# Mutations in a nanobody against an MqsR family toxin

The target is a type II toxin-antitoxin system MqsR family toxin from Collinsella.

Target sequence: MNRTKLRPTYSLDEAKSLACSGKMIVNGRVRRHLMNQFGYLDIDHFLADLFDYLKPDDFRKSIALDMDGPLHDVYADVYVCRDFECEDWYVKFSIDSEGNAHLNVLSANIDGYIH

Starting nanobody, numbered sequentially along the chain: DVQLQASGGGSVQAGGSLRLSCVASQNLFIFSSMGWYRQVPGSQRERVALIAGRRIKYAGSVEGRFTISRDNAKNSIYLQMNNLKPEDSAVYYCRARYYGEYWGQGTQVTVSS

All structures, and the direction of every change in binding, come from computation and have not been checked by experiment.

## G100H

We begin with G100H in the nanobody's CDR3, a poorer predicted binder than the starting design. The glycine only brushes target D49, and the histidine finds no lasting partner. Nanobody R97 also stops resting against target E85, so the added ring brings no visible return. The starting design remains our reference.

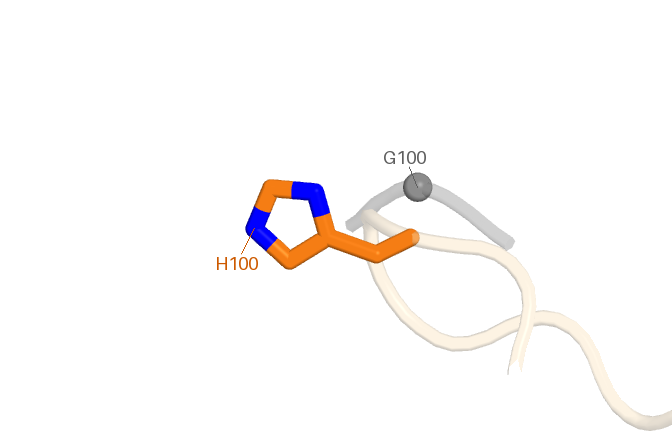
G100H, with no target residue near enough to draw; close-ups show the old side chain in gray, the new in orange and target residues in blue. Here and below, any dashes link polar atoms that lie close in one sampled model; the text goes by what most predictions agree on, which may be fewer bonds.

## S33G

The calculation favors S33G, in CDR1. The serine hydrogen-bonds to target E85, which the glycine hardly reaches. Nanobody R97 loses its salt bridge to E85, and R55 leaves target F38. In exchange, nanobody S32 gains a backbone hydrogen bond to target Y40 and contact with F84, while R55 bonds to the E85 backbone. Removing the side chain may let its neighbors settle more snugly. This design becomes the reference.

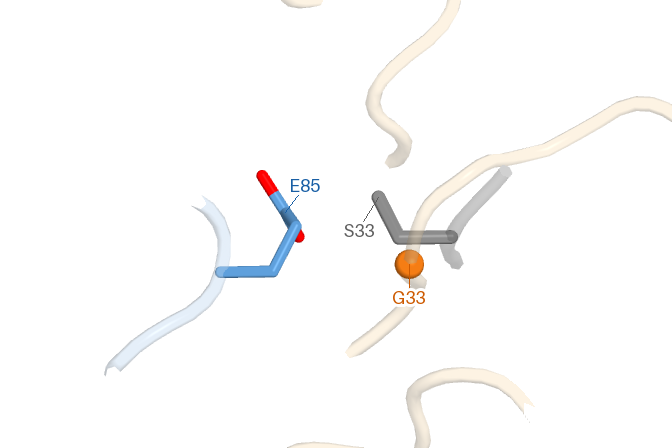
S33G beside target E85.

## G33R

Putting arginine at the same position, G33R, gives a poorer predicted binder. Where glycine offers almost nothing, arginine forms salt bridges with target D49 and E85 and touches L41 and F46. But look next door: nanobody S32 loses its hold on target Y40, F46 and D49. The charge suits this acidic patch, yet the bulk seems to displace a more useful neighbor. We keep the glycine.

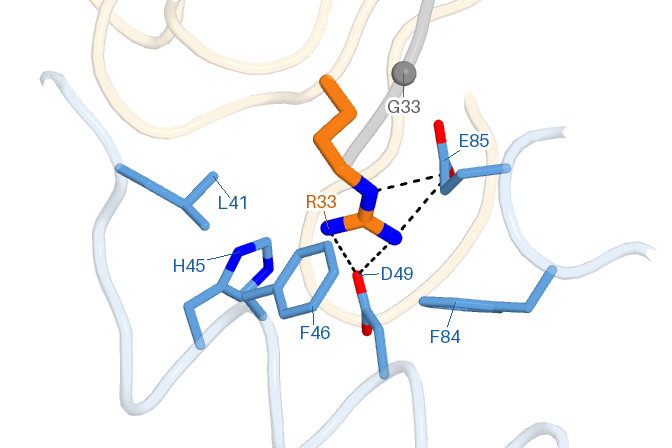
G33R among target L41, H45, F46, D49, F84 and E85.

## S32D

S32D, also in CDR1, is disfavored by the calculation. Aspartate keeps the serine's backbone bond to target Y40 and its contacts with F46 and F84. However, the hydrogen bond to target D49 gives way to two negative charges side by side, and repulsion is the likely cost. Nanobody R97 also trades a salt bridge with target D52 for one with E85. The serine stays.

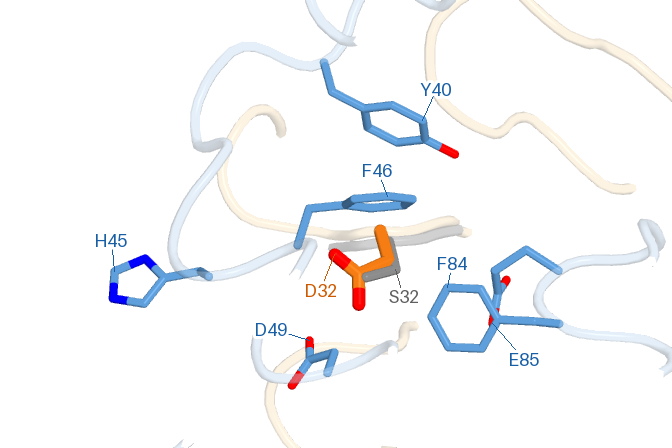
S32D with target Y40, H45, F46, D49, F84 and E85.

## G53S

In CDR2, G53S makes a poorer predicted binder. The glycine lies lightly along target F38, G39 and Y40, whereas serine hydrogen-bonds to the backbone of F38 and G39 and leans on Y40. Meanwhile, nanobody R54 loses its backbone-to-backbone bond with F38, and S32 its bond to Y40. Even a small side chain may disturb the fit here, and the reference is unchanged.

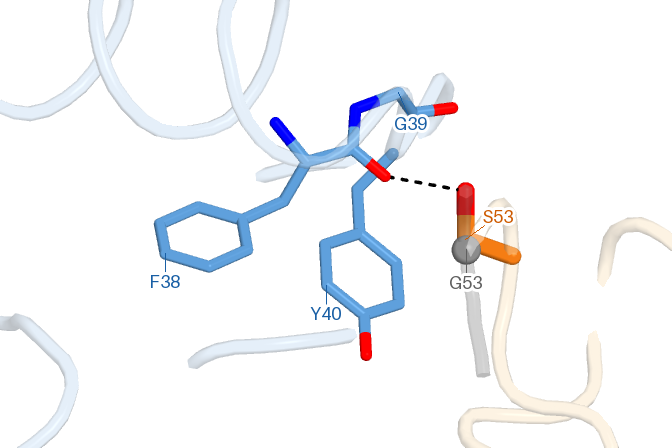
G53S next to target F38, G39 and Y40.

## Y98F

Y98F, in CDR3, yields a better predicted binder. The mutation removes a hydroxyl and keeps the aromatic ring. Both residues merely graze target D49, and no gain or loss appears elsewhere, so the contacts do not explain the improvement. We carry F98 forward with G33 as the new reference.

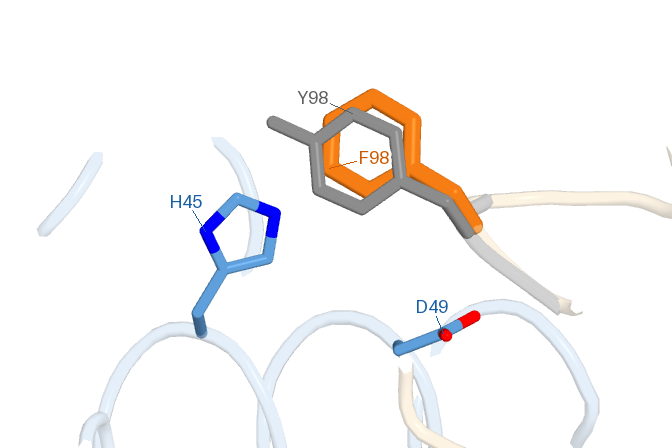
Y98F near target H45 and D49.

## S32N

The calculation disfavors S32N. Asparagine retains the serine's hydrogen bond to target D49 and contact with F46, and adds a bond to H45, as do nanobody I30 and Y99. What it gives up is the backbone bond to target Y40 and the contact with F84. Since this side chain is neutral, charge cannot be the only concern at position 32; serine's compactness probably matters too. We retain S32.

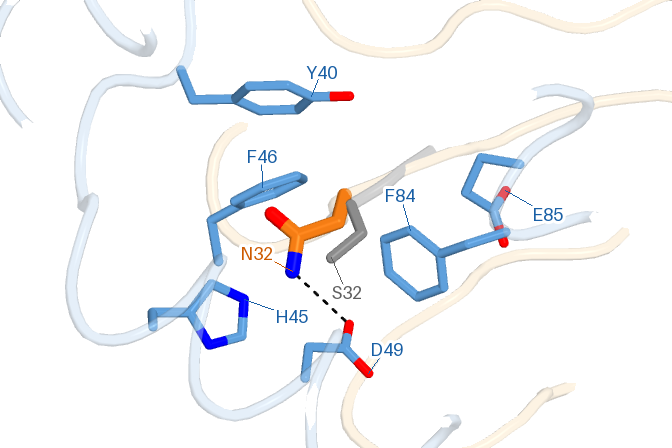
S32N surrounded by target Y40, H45, F46, D49, F84 and E85.

## L28I

With L28I, in CDR1, we get a better predicted binder. Neither leucine nor isoleucine makes a persistent contact with the target. The differences lie at target H45, which now sits against nanobody I30 and forms a hydrogen bond with Y99. Isoleucine branches closer to the backbone, so it may act indirectly by shaping the loop. I28 joins G33 and F98 in the reference.

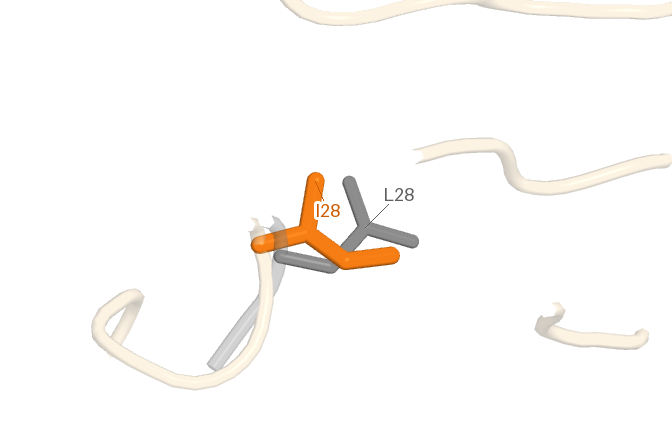
L28I, with no target residue close enough to be shown.

## Y99N

Y99N, in CDR3, is a poorer predicted binder than that reference. The tyrosine hydrogen-bonds to target H45, including its backbone, and lies across A48, D49 and D52. Asparagine preserves only the backbone bond to D49, and nanobody R97 switches a salt bridge from target D49 to E85. A short polar group apparently cannot cover this helical surface as the ring does. The tyrosine stays.

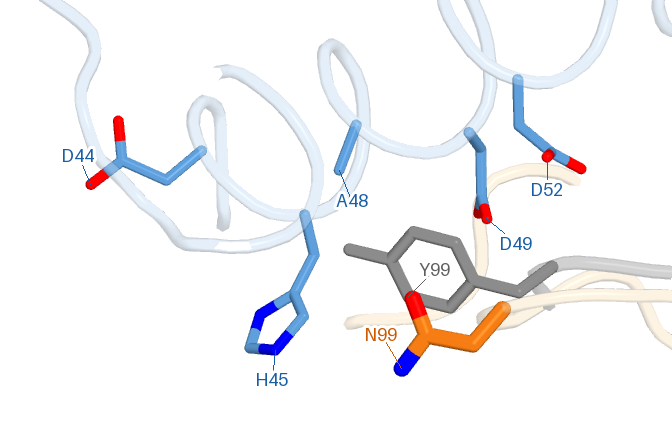
Y99N facing target D44, H45, A48, D49 and D52.

## R55P

R55P, in CDR2, is disfavored in the calculation. The arginine pairs with target E87, hydrogen-bonds to the E85 backbone and rests against I110. Proline replaces all this with a contact to target F38, and nanobody K57 loses its bond to the backbone of target C86. Proline has neither the reach nor the charge for this acidic site, which plausibly explains the result. We keep R55.

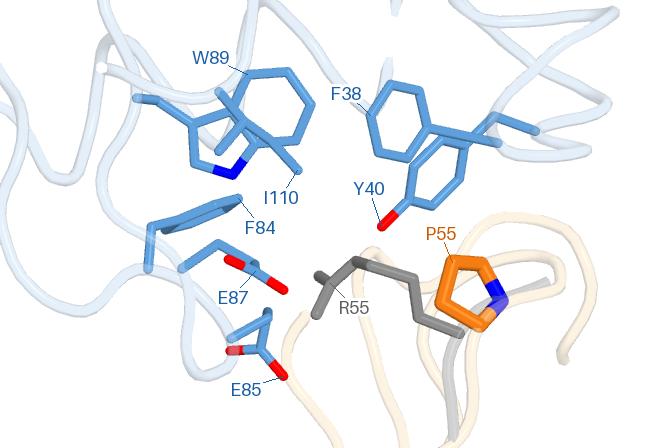
R55P with target F38, Y40, F84, E85, E87, W89 and I110.

## R95M

R95M, at the base of CDR3, produces a far poorer predicted binder. Arginine forms a salt bridge with target E85, while methionine, long but uncharged, scarcely meets it. Nanobody S32 and A52 pick up contacts with E85, but S32 leaves target F84, I30 leaves H45, and K57 loses its bond to C86. The size of the penalty suggests that this charge pair anchors the interface. R95 is retained.

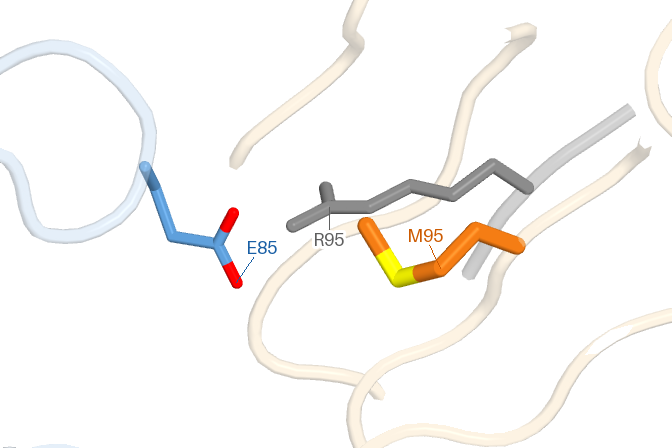
R95M opposite target E85.

## M34H

The calculation strongly disfavors M34H, in CDR1. Methionine has only a glancing contact with target E85, and histidine has no stable one. The losses spread along the loop: nanobody F29 comes away from target L41, I30 from H45, and S32 from F46. This position commonly points into a nanobody's core, so a polar ring may unsettle the support beneath CDR1. The methionine remains.

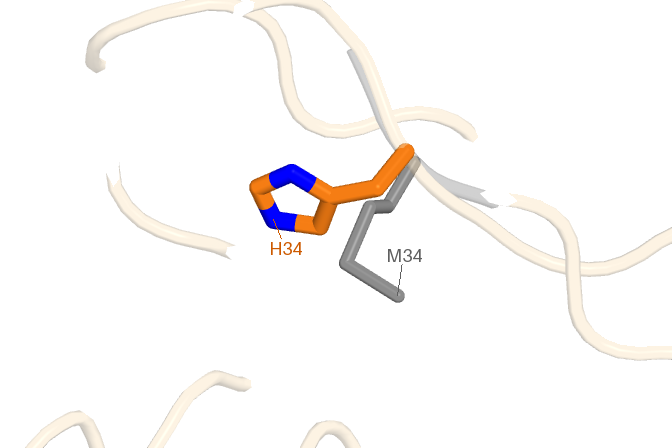
M34H, with no target residue within drawing range.

## G33R with I28 and F98

G33R returns, now on a reference carrying I28 and F98, and is a much poorer predicted binder. The glycine just skims target E85. With arginine, the calculation cannot place the nanobody reliably, so we have no trustworthy contacts to interpret. The direction agrees with the earlier arginine design, and G33 stays.

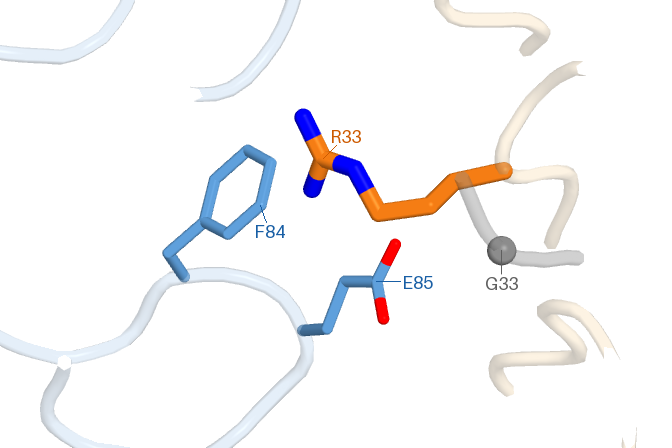
G33R near target F84 and E85.

## G100S

G100S, in CDR3, is neither favored nor disfavored by the calculation. Glycine's faint contacts with target D49 and D52 disappear, and serine forms no lasting ones. At target H45, nanobody Y99 exchanges a hydrogen bond for a packing contact, and I30 moves away. Position 100 seems to tolerate a small side chain better than the histidine ring, but with no gain we leave the reference alone.

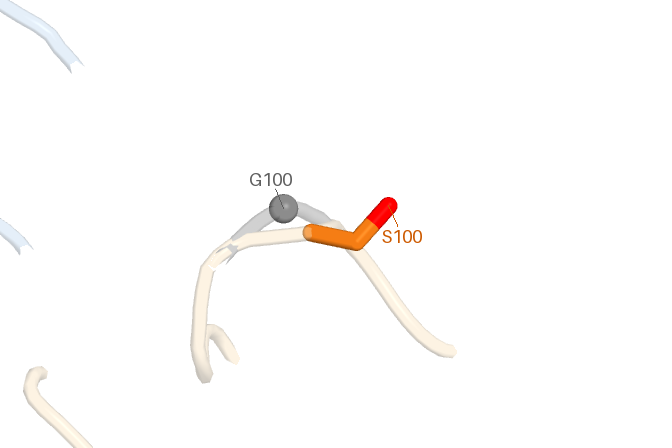
G100S, with no target residue near enough to appear.

## Y99G

Removing the CDR3 tyrosine side chain with Y99G gives a poorer predicted binder. The bonds to target H45 and the packing along A48, D49 and D52 vanish, leaving the backbone bond to D49. Nanobody R97 again shifts a salt bridge from target D49 to E85. Glycine and asparagine thus tell the same story, suggesting that the tyrosine side chain itself matters. We keep it.

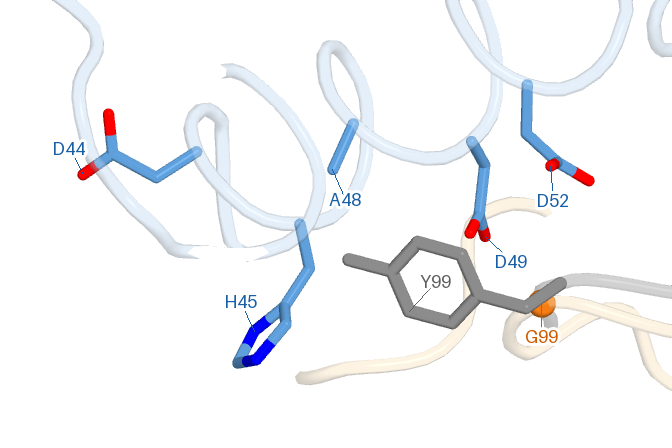
Y99G alongside target D44, H45, A48, D49 and D52.

## F31P

F31P, in CDR1, is also disfavored by the calculation. Phenylalanine is in marginal contact with target Y40, and proline with H45. Nanobody I30 gains contacts with target Y40 and L41 and swaps its packing against H45 for a backbone bond. S32 loses target F84, and R97 its salt bridge with D49. Proline's constrained backbone may be reshaping the loop. F31 is kept.

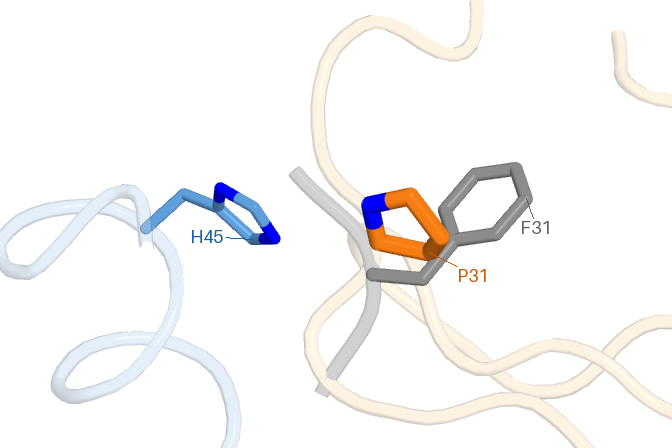
F31P close to target H45.

## G33S

Restoring the original serine with G33S makes a far poorer predicted binder. Serine regains the hydrogen bond to target E85 that glycine lacks, and nanobody R97 regains its salt bridge there. But nanobody S32 pulls away from target F46 and F84, and I30 from H45. As with arginine, a side chain here seems to make its own contacts at the expense of S32. The reference keeps glycine.

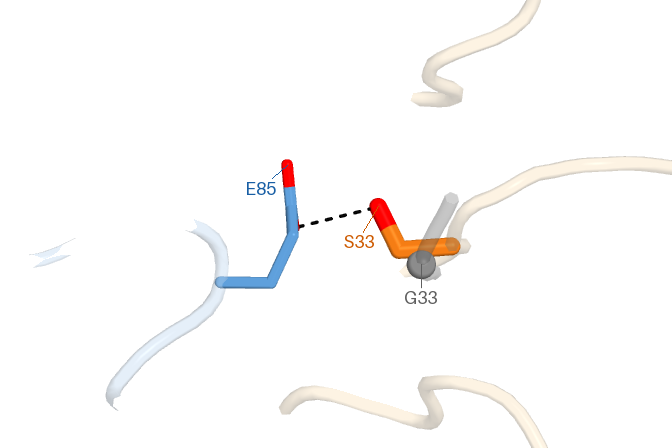
G33S beside target E85.

## G53K

G53K, in CDR2, is heavily disfavored by the calculation. Lysine presses against target F38 and Y40, which glycine only brushes, but finds no salt bridge. As with serine, nanobody R54 loses its backbone pairing with F38. Nanobody I30 and Y99 also lose interactions with target H45. Both substitutions suggest that this spot leaves little room for a side chain, and G53 stays.

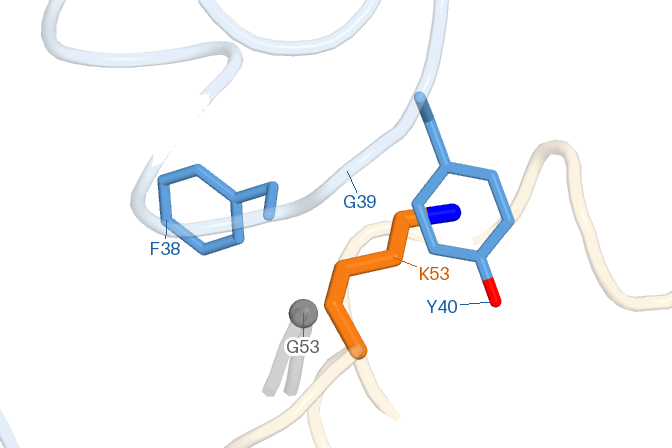
G53K against target F38, G39 and Y40.

## L28I, S33G and Y98F together

The best design carries L28I, S33G and Y98F. It is a far better predicted binder than the starting nanobody, and its interface is modelled with confidence.

Final sequence: DVQLQASGGGSVQAGGSLRLSCVASQNIFIFSGMGWYRQVPGSQRERVALIAGRRIKYAGSVEGRFTISRDNAKNSIYLQMNNLKPEDSAVYYCRARFYGEYWGQGTQVTVSS

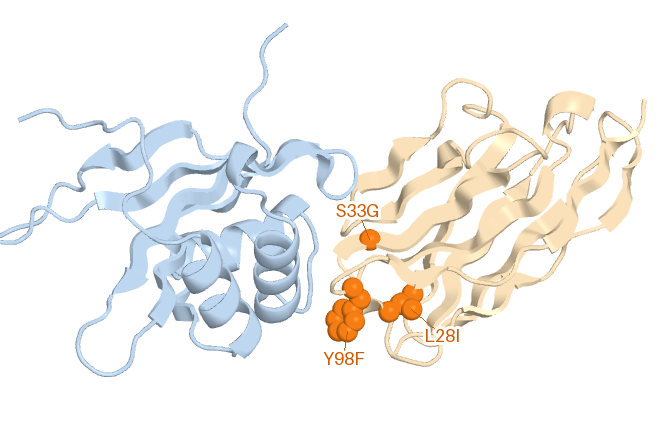
The final complex, with the target in pale blue, the nanobody in pale orange and side chains that differ from the start as orange spheres.

So what does this target want? The predictions favor positive charge facing its acidic residues. Nanobody R95 pairs with target E85, and R55 with E87, and replacing either is disfavored, R95 especially. In the final model, nanobody K57 also pairs with target E87, and R97 with D49 and D52, although neither position was mutated.

Along the target helix running through H45 and D49, the predictions favor tyrosine at nanobody position 99, offering a broad ring and hydrogen bonds. At position 32 they favor a compact, neutral serine that bonds to target D49 while fitting against F46 and F84.

They also favor glycine at nanobody positions 33 and 53, apparently leaving room for S32 and for the backbone pairing of R54 with target F38. Isoleucine at 28 and methionine at 34 seem to support CDR1 indirectly, while the preference for phenylalanine at 98 remains unexplained.

The changes to avoid, by these predictions, are side chains at 33 or 53, a negative charge beside target D49, proline at 31 or 55, and histidine at 34 or 100. Judge each new contact by what its neighbors give up to make room for it.